Side-chain requirements for a minibinder against a DUF3291 protein

A surface crowded with arginine and lysine, yet broken by leucines and aromatic rings, sets a binder two competing chemical tasks: to complement the charge and to cover the nonpolar patches without stranding polar groups. Such a site occurs on the target studied here, a DUF3291 domain-containing protein from an Actinomycetes bacterium. All structures and changes in binding were computed, and none was checked by experiment.

Target sequence: MHFNIAEFNVAAGRWPTTDPRMADFTNAIDGLNAKADVTPGFVWRMHDDVLEADPIEIPGANNLVVNMTVWRDVESLHAFTYKHRDHLDALRRRRDWFERLDLPAYVMWWIAEGEIPTVSEGLRRLTLLAEHGSTREAFTFQTIQPVPDA

Starting minibinder: DEEEEEREERIQIIDYFLANPPRNYEELYDKVKKIIKKYGDYSPKIKKHFQKYLDELKEKKKRKDKGEKIDWREFKYDFSDDAIDILLDELLD

Co-folded model of the target and the binder:
Amino acid sequence: MHFNIAEFNVAAGRWPTTDPRMADFTNAIDGLNAKADVTPGFVWRMHDDVLEADPIEIPGANNLVVNMTVWRDVESLHAFTYKHRDHLDALRRRRDWFERLDLPAYVMWWIAEGEIPTVSEGLRRLTLLAEHGSTREAFTFQTIQPVPDA
Amino acid sequence: DEEEEEREERIQIIDYFLANPPRNYEELYDKVKKIIKKYGDYSPKIKKHFQKYLDELKEKKKRKDKGEKIDWREFKYDFSDDAIDILLDELLD
Repeated sequence: MHFNIAEFNVAAGRWPTTDPRMADFTNAIDGLNAKADVTPGFVWRMHDDVLEADPIEIPGANNLVVNMTVWRDVESLHAFTYKHRDHLDALRRRRDWFERLDLPAYVMWWIAEGEIPTVSEGLRRLTLLAEHGSTREAFTFQTIQPVPDA
Repeated sequence: DEEEEEREERIQIIDYFLANPPRNYEELYDKVKKIIKKYGDYSPKIKKHFQKYLDELKEKKKRKDKGEKIDWREFKYDFSDDAIDILLDELLD
């Protein structure tokens, strides 16, 4: 059995994404998504219709922005996250656009090849990470868990 | 390659703070000490920043022990964001 790596992140916007004050963010994300689509190791990403079909709530947080991707391996995901200047630029401006959440910024897990995650699954795993730290079901780059046995 | 290793250490610290919001003073204090010990040689600027915050944490702990109300949540997030921003500026430079 072959596995890919899934990544889920959520942020609470200071404004709705349709607000002009979020325009630099939405333009940056559109650019990053376009680059991800042609990056070696990329498998799949969430599009807006997935969020509409599987909406998300976090108590006390508004204007939620969700991103979810699947990659062939941790190295590909890590390089896209931290080795692309455009992603680092977006991280540098995060407080211009987003309020703080009392949650890890992202969560990762091994997903069987051919499967795609749901928004509800991503939130469940982020919650597991927040409550228990890294486990086989929910982890981060800080504590990569072994690929599941075939 | 020393230059690539230094960039990787900066990335490691940035990712640490994104992935691990500390739950309390003791956890934050211990983590900052470990980061200075392990990574301080790779970024003199972040080492200086973290040492300043260790001193500030000690002072706030003394005030709390005397009964003063301390908002640890705002302090820890301000510290984490400052550390991330310093390191991102170094990576983008």

The 93-residue binder engaged the target mainly through two helices. Helix 1 lay against the target's Y82, K83 and loop residues around Y106 and Q142, while helix 4 faced its L88, L91 and the arginines R92, R94, R95 and R100. Each mutant was made from, and compared with, the best design so far, termed the reference. Swaps always denote binder residues.

1. D15R+I84Q produced a large predicted loss. In the reference, binder D15 hydrogen-bonded to the target's Y82, Y106 and Q142 and lay against F141, while binder I84 rested on target R94. The mutant could not be placed with confidence. A long cation would plausibly fit poorly where a short carboxylate accepted hydrogen bonds, although the two swaps were not separated.

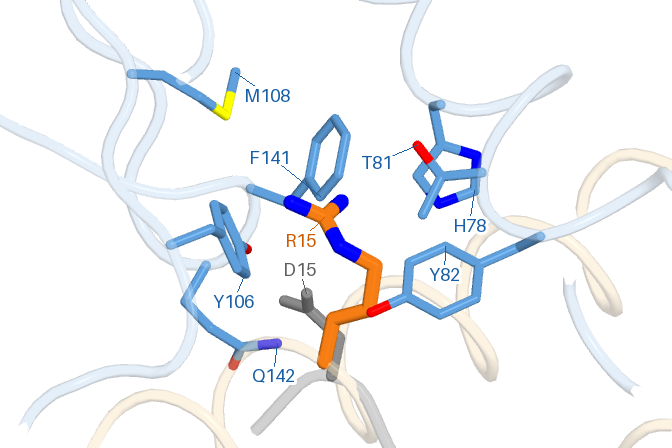
D15R, with the mutant overlaid on the earlier pose near target Y82, Y106, F141 and Q142; old side chains are gray, new ones orange and target residues blue. These views use one predicted model apiece and draw its polar contacts as dashes; the text counts only contacts that most of the models share.

2. With N20Q+L92V, predicted binding was essentially unchanged. The longer glutamine, in the loop after helix 1, reached hydrogen bonds with target S134 and T140. Valine gave up the leucine's packing against target R85, L88, D89 and R92, making only a backbone hydrogen bond to R92. These changes may have offset each other, and the reference was kept.

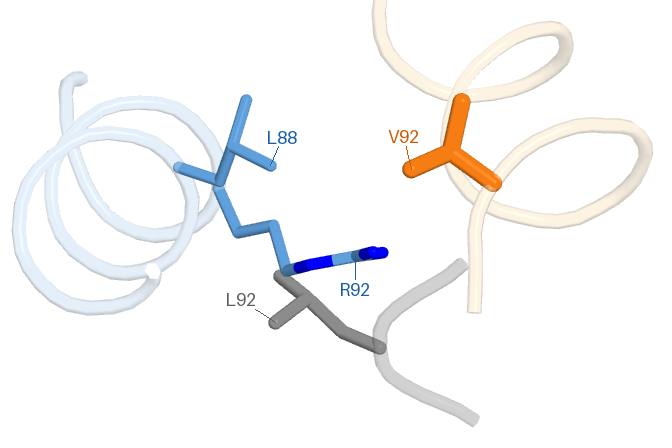
L92V near target L88 and R92, with the old binder overlaid on the new pose.

3. L91V+L92F gave a predicted loss. The shorter valine only grazed target L88, which the leucine had covered. Phenylalanine retained the neighbours of binder L92 but lacked its backbone hydrogen bond to target R85, and binder D85 no longer packed against target R92. The larger ring apparently offered no compensation.

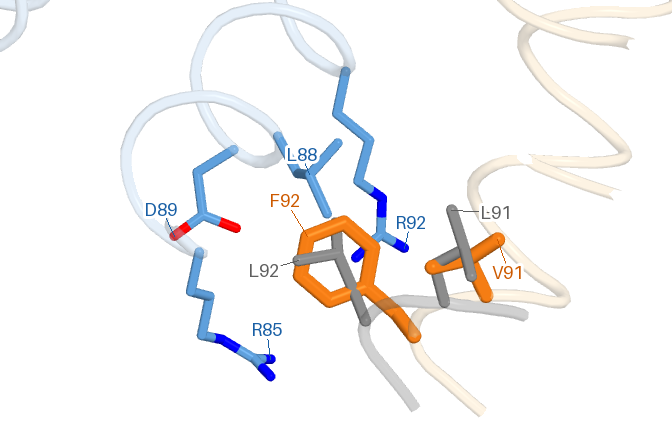
L91V+L92F beside target R85, L88, D89 and R92.

4. For Y16A+A19M, the predicted loss was large. Alanine nearly abandoned target Q142, against which the tyrosine had lain. Methionine contacted target A105 and Y106 but lost the original alanine's contact with T140. Binder E8 also lost its salt bridge to target K83, suggesting that the missing ring, the added bulk or both had shifted helix 1.

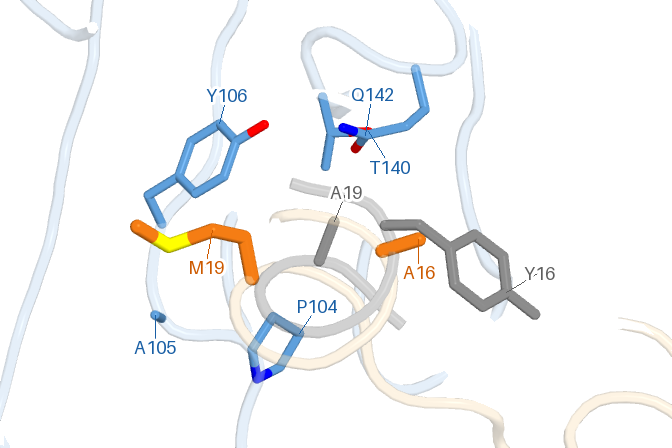
Y16A+A19M among target A105, Y106, T140 and Q142.

5. Q12D+L91I yielded a predicted gain and became the reference. Aspartate preserved the glutamine's hydrogen bonding to target Q142, whereas isoleucine touched target L88 less than leucine had. Elsewhere, binder R7 bonded to the backbone of target Y82, and binder R73 paired with target D102. Added negative charge may suit this basic site, but the local contacts did not explain the gain, and neither swap could be credited alone.

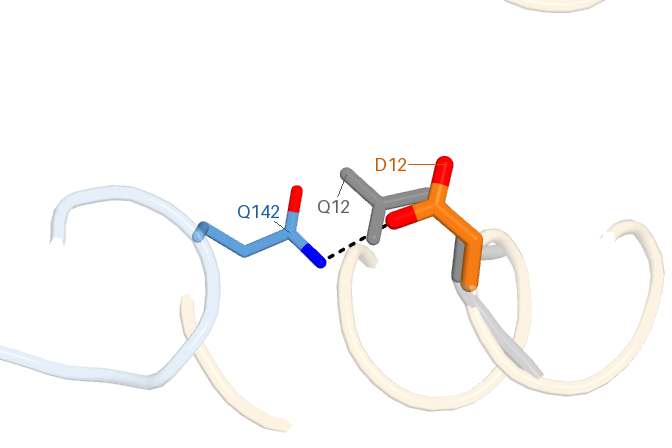
Q12D beside target Q142.

6. K76R+I84E led to a predicted loss. Arginine formed a salt bridge with target D102, which lysine had scarcely reached, and glutamate added one with target R94 while still lying against it. Binder R7 lost its bond to target Y82. The new ion pairs may not have repaid the cost of desolvating charges and giving up a nonpolar side chain.

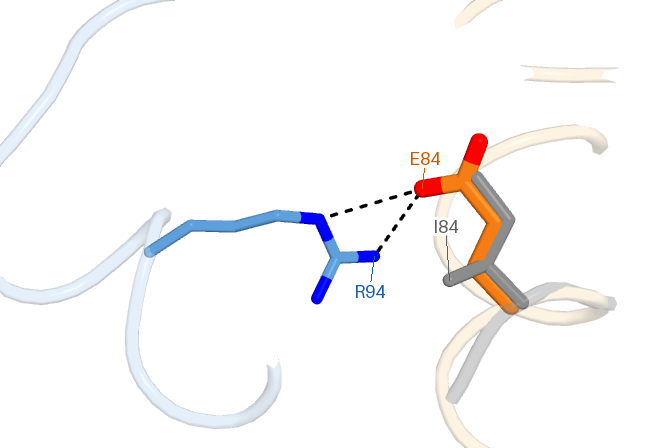
I84E beside target R94.

7. A large predicted loss followed L88A+I91R. Binder L88 had nestled among the target's L88, L91 and R92, but alanine reached only R92. The new arginine, replacing an isoleucine at the edge of this patch, brought its positive charge close to target R92. Lost hydrophobic burial and electrostatic repulsion were both plausible causes.

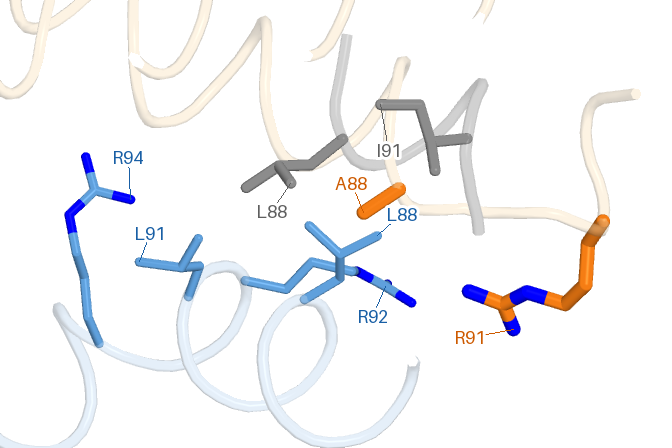
L88A+I91R facing target L88, L91, R92 and R94.

8. L18V+A19G also incurred a large predicted loss. Binder L18 had contacted target L91 and A105, with a main-chain hydrogen bond to the latter. Valine touched L91 and Y106 but lost that bond. Glycine only brushed Y106 and T140, where the alanine methyl had sat. Both replacements favour helices less than the originals, so the end of helix 1 may have loosened as well.

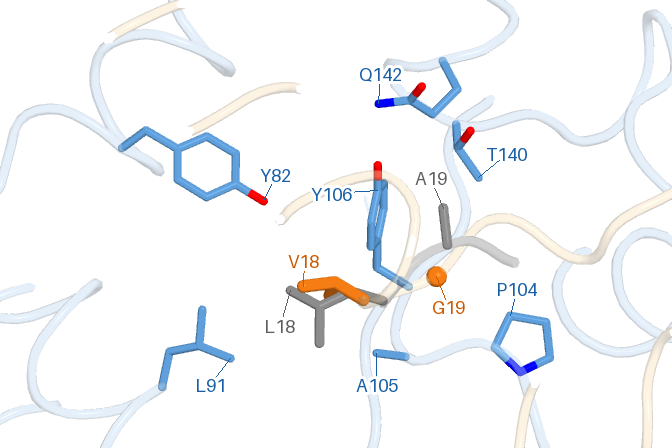
L18V+A19G near target L91, A105, Y106 and T140.

9. The outcome of E74D+I91L was a predicted loss. Aspartate kept the glutamate's salt bridge to target R100 but lay close to the like-charged target D102. The restored leucine made no lasting target contact, and binder E8 lost its pairing with target K83. Repulsion may have contributed, so the result did not establish that isoleucine was preferable at position 91.

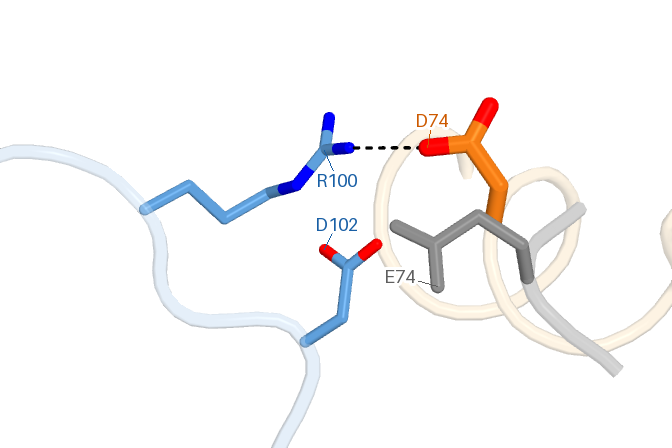
E74D near target R100 and D102, with the old binder overlaid on the new pose.

10. D78Q+I84Q resulted in a predicted loss. Neutralising binder D78 removed its salt bridge to target R100 and left no persistent contact. Glutamine at 84 still lay along target R94 and added a hydrogen bond to it. As in mutant 6, a new polar contact at this position failed to bring an overall benefit, although the lost ion pair could equally have been responsible.

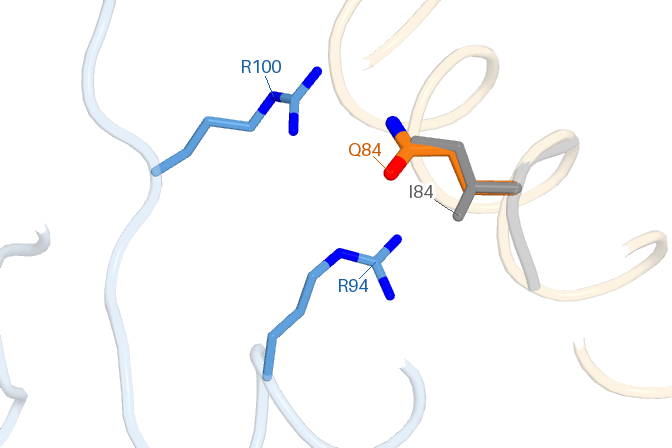
I84Q near target R94 and R100.

11. E8R+L92F was likewise a predicted loss. The charge reversal abolished the salt bridge to target K83. Phenylalanine touched the same residues as leucine, but binder D85 lost its salt bridge to target R92, and both D85 and D89 of the binder stopped packing against that arginine. Together with mutant 3, this suggested that the ring disturbed the arrangement around target R92.

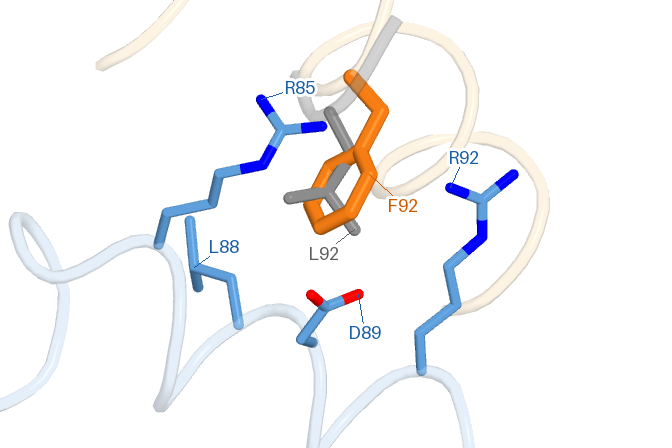
L92F against target R85, L88, D89 and R92.

12. Y77H+S80V brought a predicted gain and was carried forward as the reference. The smaller histidine preserved the tyrosine's packing on target R100 and its hydrogen bond to target D102. Neither serine nor valine at 80 made steady contact with the target. Binder R73 gained a bond to the backbone of target R100, while binder E74 lost its salt bridge to that residue. This exchange did not clearly account for the gain, and the swaps' separate effects remained unknown.

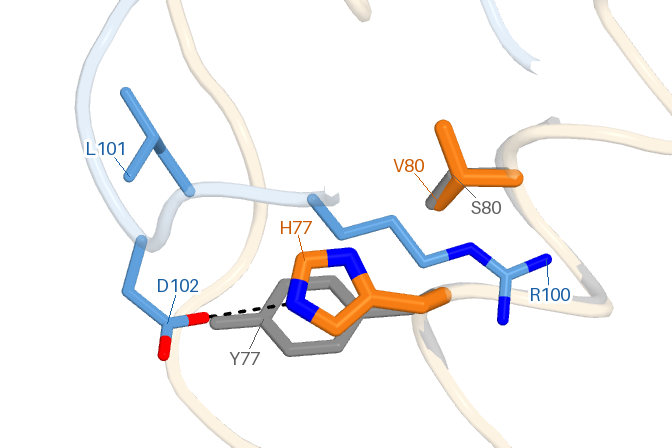
Y77H+S80V near target R100, L101 and D102.

13. Y16F+L88K caused a large predicted loss. The reference had set binder Y16 against target Q142 and binder L88 against target L88, L91 and R92, whereas no reliable binding mode emerged for the mutant. Phenylalanine removed only a hydroxyl, but lysine would place a cation on a hydrophobic patch bordered by arginines, making it the likelier cause.

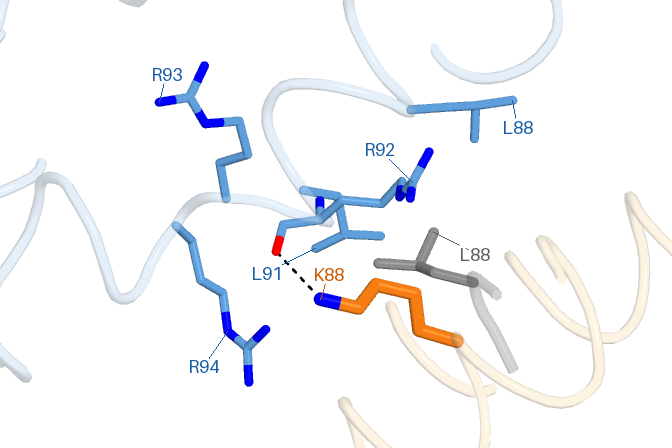
L88K near target L88, L91, R92 and R94.

14. E3K+Y16F left predicted binding about level, and the reference stood. Position 3 stayed clear of the target with either charge, and phenylalanine lay against target Q142 as tyrosine had. The hydroxyl therefore seemed dispensable, which further implicated L88K in the preceding loss.

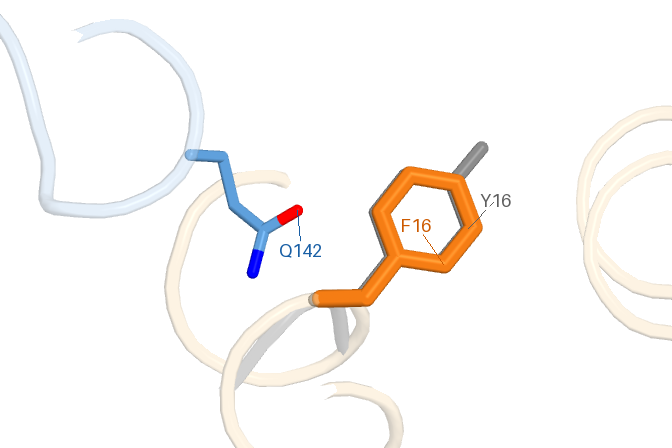
Y16F beside target Q142.

15. I14V+K76R made no appreciable difference to predicted binding and was not retained. Valine, like isoleucine, was only marginally in contact with target L91, and it also grazed target Y82. Arginine maintained the salt bridge that lysine by then made with target D102. This tolerance pointed to I84E as the more probable liability in mutant 6.

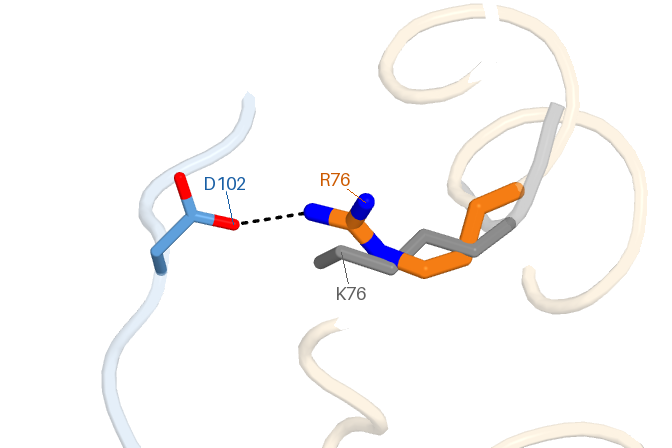
K76R beside target D102.

The best design overall was mutant 12, which carried Q12D+Y77H+S80V+L91I. It showed a large predicted gain over the starting binder and a confidently modelled interface.

Final sequence: DEEEEEREERIDIIDYFLANPPRNYEELYDKVKKIIKKYGDYSPKIKKHFQKYLDELKEKKKRKDKGEKIDWREFKHDFVDDAIDILLDEILD

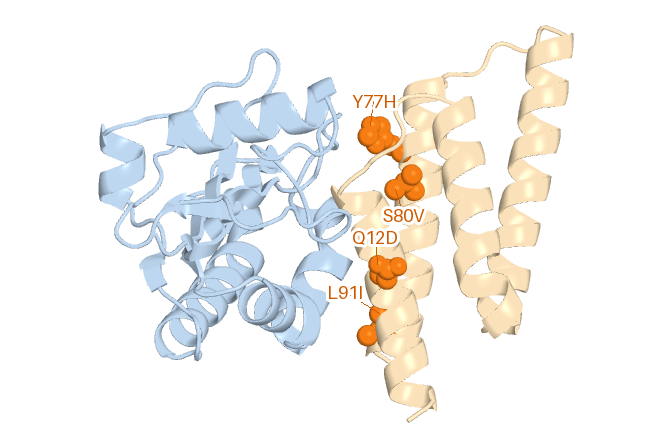
The final complex, with the target in pale blue, the binder in pale orange and side chains that differ from the start as orange spheres.

Because swaps came in pairs, the preferences of individual positions remained inferences. On helix 1, the predictions favoured aspartate at 15 amid the target's Y82, Y106 and Q142, an aromatic ring at 16 against target Q142, and leucine and alanine at 18 and 19 beside target A105 and Y106. On helix 4, they favoured leucine at 88 on the target's leucine patch, isoleucine at 84 along target R94, and an aliphatic residue at 92. The best model also contained binder D12, H77, V80 and I91, adopted in pairs. Around this core, the binder's E4 and E8 paired with target K83, and its D78, D81, D85 and D89 with the target's arginines, while basic residues at 73 and 76 met target D102. The predictions argued against cations at 8, 15, 88 or 91, loss of the charge at 78, polar replacements at 84, phenylalanine at 92, and either enlarging or removing the side chain at 19.